The target is a PDZ GRASP-type domain-containing protein from the ciliate Stentor coeruleus, or possibly one domain of it. Its binding site combines strands, helices and loops, with hydrophobic patches, charged side chains and exposed backbone.

Target sequence: MGGSESRPGYRIMEILNNSPGDKESFQIFLDFIVSLNGTNLIESQLPFQELIKANENCPITLGVLNLLTSEIREVIITPSKWEGEGLLGINLRYEDSIEASQSIMHITSIRPNSPASNVGLVVGDYILGSKEAKIKSANDIQTIIYKNGEITLVIFNKESNKVFPVLLESVDGYIGIEVATGVFHRLSS

Starting minibinder, 66 residues: MSRRLSEEELEARARAHIEELERRREAYAGNRARVSWVEDAIEEAIEALESGDWERMRHLEGYLFI

The two are predicted to dock like this:
């Protein structure tokens, strides 16, 4: 069998402000929703949106896989109407979590006085992905930069344990970072 | 109580998903990242329909909103 391992799930891409989802400690791009009330969402024959609607105003338990820890935790949340869209206010993408984990990069060097240094990126920051397109390597970052002149990277800073987006605008295709692949590399050598 | 969606139901849902994504694409005009992912989602749904890939149709890829 020539296929690679796969572990599909629903990656959390965005959480709307003041939503039911915003009250929980989700980490975008790191967290995948994989089950609802003990039911594996990948094996379910019903769409996830219908399962959420069926549980409006009822507490549910979500199984959440985190790429950093490789552990599944339970999150209890109540889908409910609020001032915005959806019952949880969470945007998802169906993705392979093994591929996503293997695609995480970390910054190994930052050129002085570069676009990267000017936006506050630091060595050791992890690049979890981009908002524009799926990225697996430095080449994918450069492709987006050549096409758009900019990229919105989703960054994990291990010291603060925070995930945040960073808009990185190139100067004629130059951004000033070097990266390496490898899940959750530590900087000590 | 689990109800399996037939191939006909999956196909109909994939087509409805494409229509919803096209509406969202217009609504997201000016948001490059969201437009890009919506367009990727449309292409994936079309490919699943054209190839008869029922498993992909059950878990429509791309932009989901819950």

The binder has three helices and a C-terminal tail, which hydrogen-bonds to the target's backbone between Gly89 and Leu92. All structures and changes in binding described here come from computation, not experiment.

## Mutant 1

In the starting design, the tail's Tyr63 hydrogen-bonds to the target's Asn91. What does Y63G do?

It gives a predicted gain and becomes the current lead. The tyrosine's bond disappears, and glycine only grazes the target's Asn91 and Leu92. Elsewhere, the binder's Trp37 gains contact with the target's Glu14. Removing the ring may let the tail settle more comfortably along the strand.

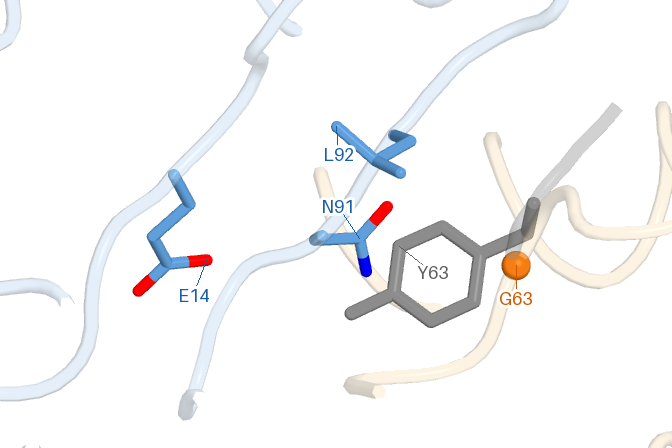
Y63G near the target's Glu14, Asn91 and Leu92, with the old side chain gray, the new residue orange and target residues blue. Throughout, dashed lines are the polar contacts of just the one model drawn; the discussion ignores those that don't recur across predictions.

## Mutant 2

Glu44, in the binder's second helix, has no lasting contact with the target. Does E44Q matter?

Yes, a gain is predicted, and the substitution is kept. Gln44 brushes the target's Tyr94 and Lys134, while the binder's Glu61 gains a hydrogen bond to the target's Tyr10 and binder Gly63 pairs backbones with target Leu92. The benefit of removing the charge may therefore be indirect.

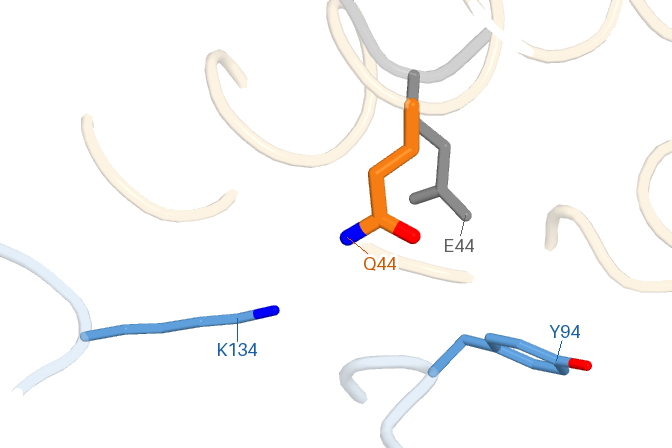
E44Q beside the target's Tyr94 and Lys134.

## Mutant 3

What happens when E61T shortens a side chain in the tail?

The result is a large predicted loss. In the current lead, Glu61 hydrogen-bonds to the target's Tyr10 and to the backbone of its Phe48 and Gln49. The mutant cannot be placed reliably on the target. Threonine probably lacks the reach and the carboxylate these bonds call for.

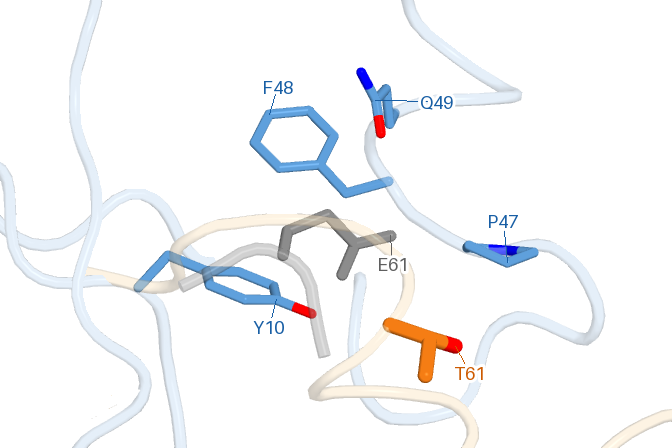
E61T laid onto the earlier pose, with the target's Tyr10, Pro47, Phe48 and Gln49.

## Mutant 4

R13K keeps a positive charge and W37F an aromatic ring. How does the pair fare?

It brings a predicted loss. Lys13 gives up arginine's contact with the target's Pro47. Whereas Trp37 rests against the target's Met13, Glu14 and Phe29, Phe37 meets its Tyr10 and Leu92 in a shifted pose. The smaller ring may fill the original patch poorly, though either substitution could be responsible.

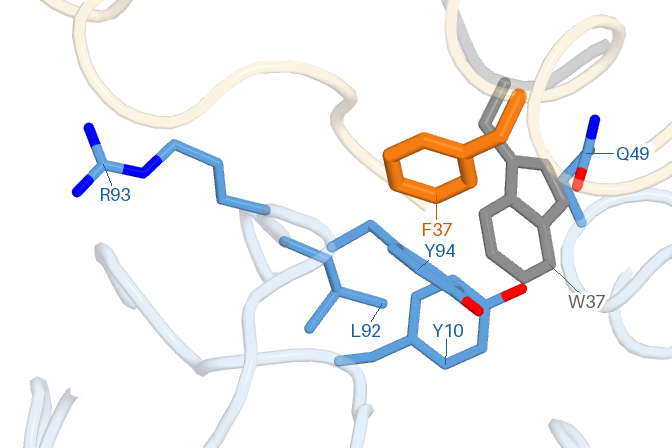
W37F, with the old binder laid onto the new pose, near the target's Tyr10, Leu92 and Tyr94.

## Mutant 5

What follows from R24N in the first helix and G63S in the tail?

A large loss is predicted, with no dependable binding arrangement. Asparagine lacks the charge for Arg24's salt bridge to the target's Glu85, and serine adds a side chain where Gly63's backbone bonds to the target's Asn91 and Leu92. Lost charge, crowding or both could explain it.

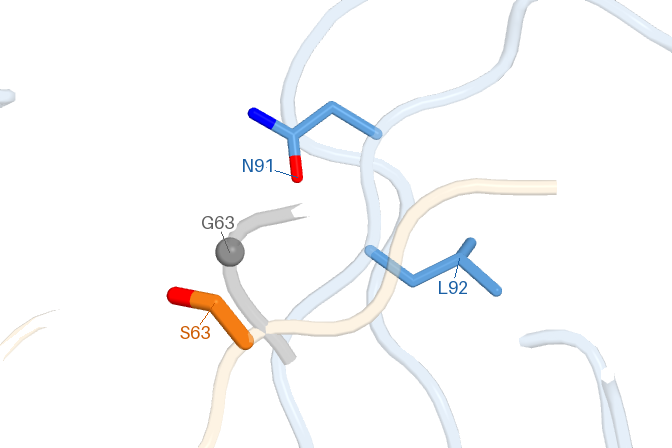
G63S beside the target's Asn91 and Leu92.

## Mutant 6

A33L enlarges a side chain in the second helix, and R56T shrinks one in the third. What is the net effect?

Together they produce a predicted loss. Leu33 trades alanine's contact with the target's Lys131 for its Glu132 and Thr152, while Thr56 still meets the target's Tyr94. Binder Ser36 and Glu61 lose their hydrogen bonds to target Glu132 and Tyr10, respectively. This suggests a disturbed fit, without singling out either substitution.

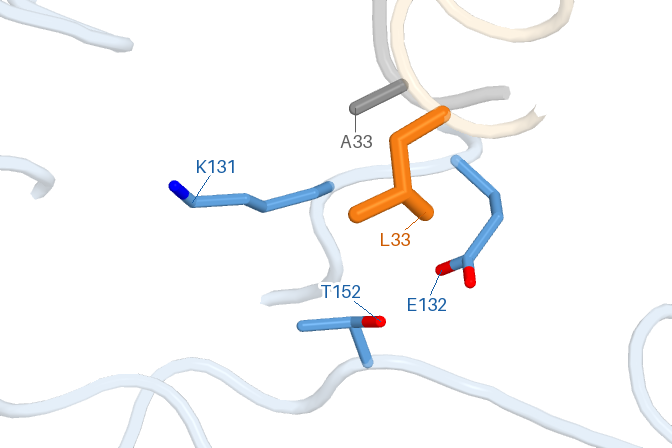
A33L among the target's Lys131, Glu132 and Thr152.

## Mutant 7

How does the binder respond to A33P with L60I?

It suffers a large predicted loss. Pro33 keeps the contact with the target's Lys131, and binder position 60 has no stable target contact before or after. Yet binder Glu61 loses its bond to target Tyr10, and Gly63 its pairing with target Leu92. Proline may distort the helix, or the β-branched isoleucine may redirect the tail.

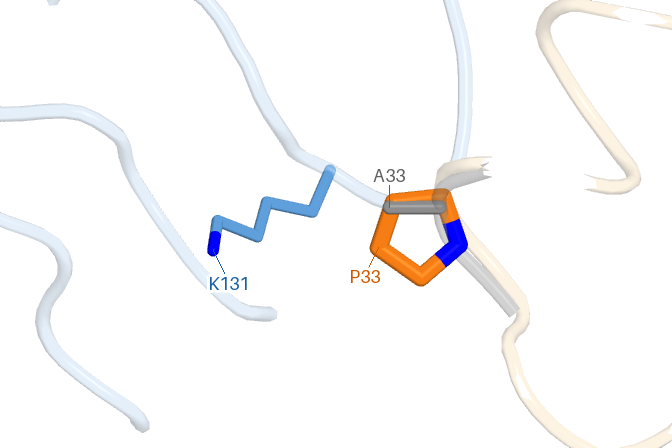
A33P next to the target's Lys131.

## Mutant 8

What does D40W, a bulky addition to the second helix, achieve?

The prediction is a loss. Asp40 only skims the target's Arg93 and Lys134, whereas tryptophan leans against Arg93. However, the binder's Ser36 and His59 lose hydrogen bonds to the target's backbone at Glu132 and Ile42. The ring may make its contact at the expense of the wider fit.

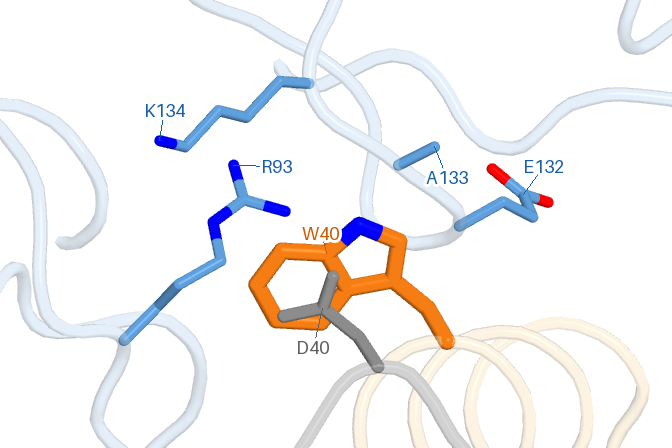
D40W with the target's Arg93, Glu132, Ala133 and Lys134.

## Mutant 9

F65M exchanges one hydrophobic tail residue for another. How much changes?

The predicted loss is large, and the binder's placement becomes uncertain. Phe65 nestles among the target's Glu14, Leu16, Glu85, Gly89, Ile90 and Asn91. A flat, rigid ring probably fills that space better than flexible methionine does.

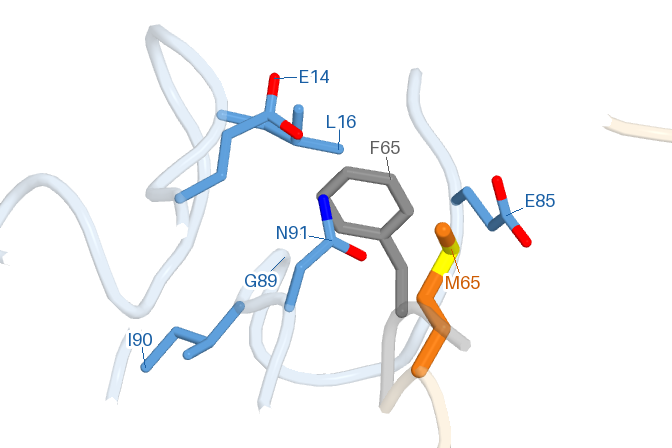
F65M amid the target's Glu14, Leu16, Glu85, Gly89, Ile90 and Asn91.

## Mutant 10

What if R56Y puts an aromatic ring on the third helix?

This leads to a predicted loss. Like arginine, tyrosine lies against the target's Tyr94, but binder Glu61 and Gly63 lose their bonds to target Tyr10 and Leu92. The local contacts do not explain why.

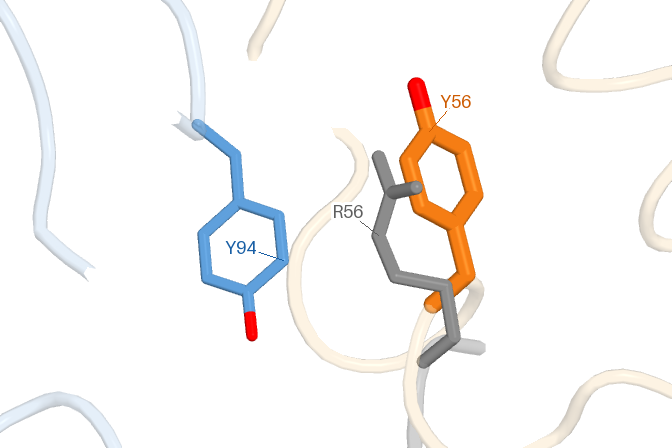
R56Y beside the target's Tyr94.

## Mutant 11

A33D introduces a negative charge near the start of the second helix. Does it help or hurt?

It causes a large predicted loss. Asp33 turns alanine's contact with the target's Lys131 into a salt bridge, but binder Glu61 loses its bond to target Tyr10 and its contact with Pro47. The bridge may not repay the cost of accommodating a charged group. Together with the leucine and proline mutants, this suggests that small, helix-friendly alanine suits the position.

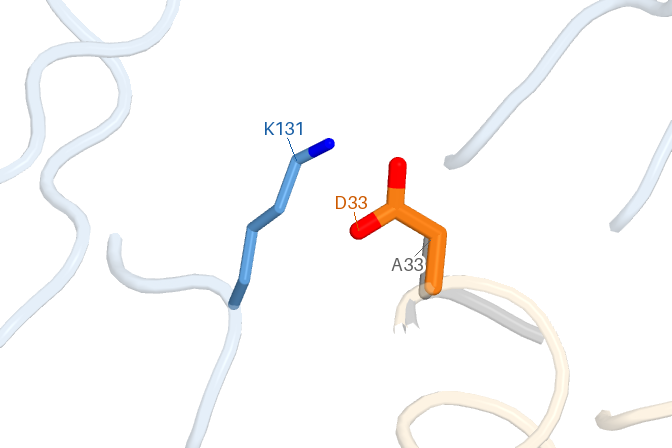
A33D near the target's Lys131, with the old binder laid onto the new pose.

## Mutant 12

What comes of pairing E55K in the third helix with G63P?

A large predicted loss follows, and no convincing complex emerges. Glu55 makes only glancing contact with the target's Ile42, while Gly63 bonds to its strand. Proline has no backbone NH and restricts the chain's shape, making it the likelier cause, although the charge reversal cannot be excluded.

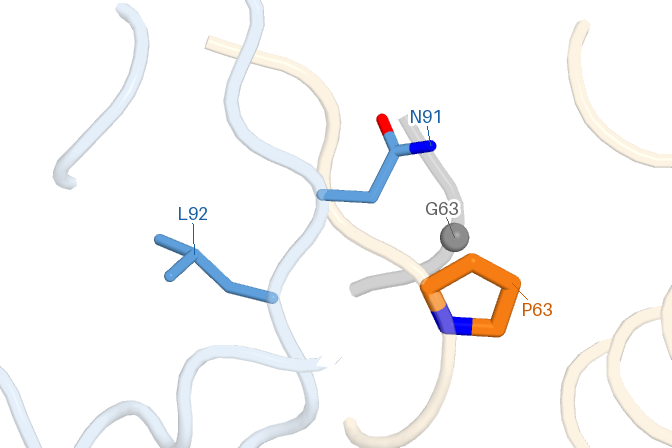
G63P beside the target's Asn91 and Leu92.

## Mutant 13

R24K and V38I are conservative substitutions in the first and second helices. Do they make a difference?

They yield a predicted gain, and both join the current lead. Lys24 preserves the salt bridge to the target's Glu85, and Ile38, like valine, has no persistent target contact. The binder's Gln44 and Arg58 gain hydrogen bonds to the target's backbone at Tyr94 and Gln45. The helices may sit more favorably, but neither substitution can take sole credit.

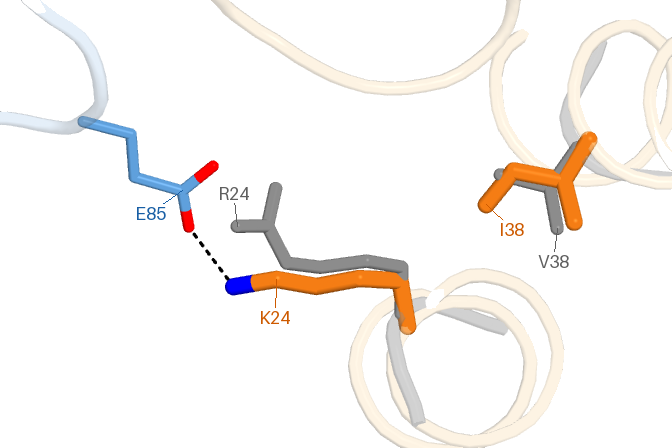
R24K and V38I, shown with the target's Glu85.

## Mutant 14

What does another glycine in the tail, through E61G, do?

It incurs a large predicted loss. Glu61's bonds to the target's Tyr10, Phe48 and Gln49 vanish, leaving only a faint contact with Gln49. As with threonine, the missing carboxylate is a likely explanation.

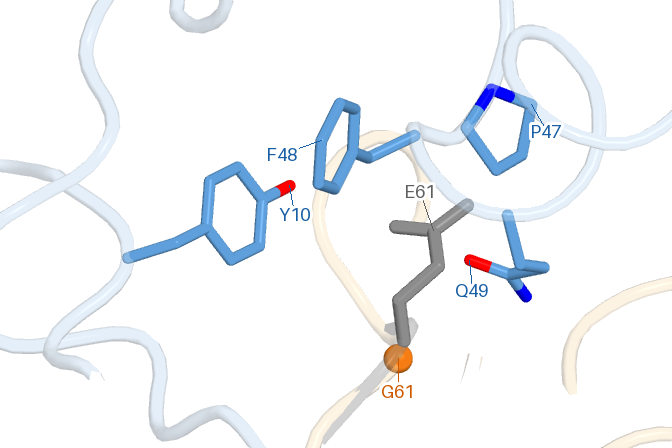
E61G with the target's Tyr10, Pro47, Phe48 and Gln49.

## Mutant 15

R13Q removes a positive charge and W37D adds a negative one. What results?

The pair gives a large predicted loss and cannot be positioned with confidence. Glutamine cannot reproduce Arg13's salt bridge to the target's Glu50. Aspartate would replace the ring covering the target's Met13 and Phe29 with a charge that could repel its Glu14. Both changes may contribute.

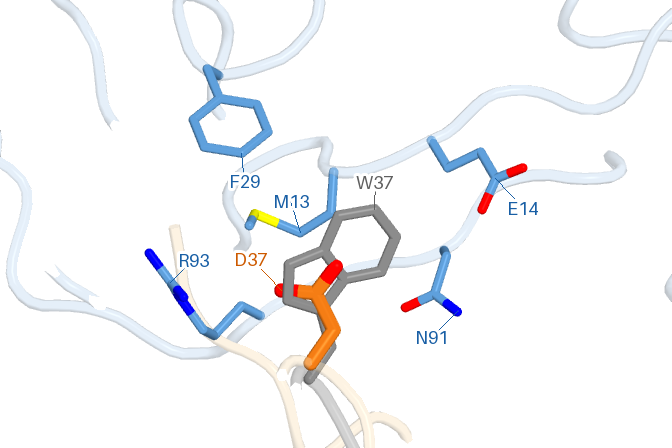
W37D laid onto the earlier pose, near the target's Met13, Glu14 and Phe29.

## What the predictions favor

The best design is mutant 13, which carries R24K, V38I, E44Q and Y63G. It shows a large predicted gain over the start, with a confidently modelled interface.

Final sequence: MSRRLSEEELEARARAHIEELERKREAYAGNRARVSWIEDAIEQAIEALESGDWERMRHLEGGLFI

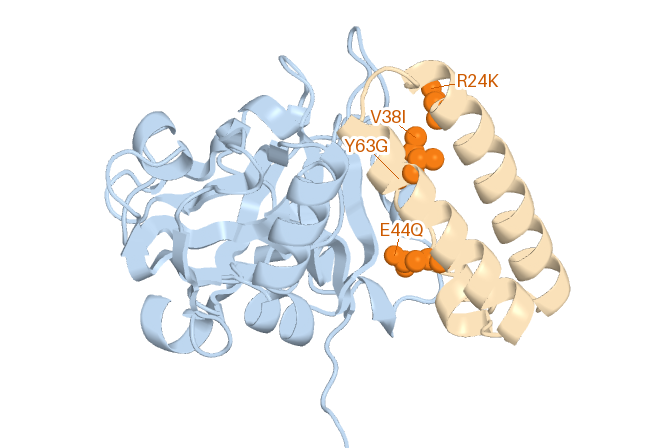
The final complex, with the target pale blue, the binder pale orange and side chains that differ from the start as orange spheres.

The predictions favor a binder tail that lies closely along the target's strand: glycine at 63, a phenylalanine ring at 65, and Ile66 pairing backbones with the target's Leu88 to Ile90. At binder position 61, they favor a glutamate that reaches the target's Tyr10 and the backbone of its Phe48 and Gln49.

On the binder's helices, they favor alanine at 33, aspartate over tryptophan at 40, glutamine over glutamate at 44, and arginine over tyrosine at 56. Paired substitutions suggest, less firmly, keeping tryptophan at 37 and positive charges at 13 and 24, opposite the target's Glu50 and Glu85.

They disfavor shortening Glu61, giving up the ring at 65 and, probably, proline at 33 or 63. They also caution against adding a salt bridge or bulky contact when existing hydrogen bonds are lost in exchange.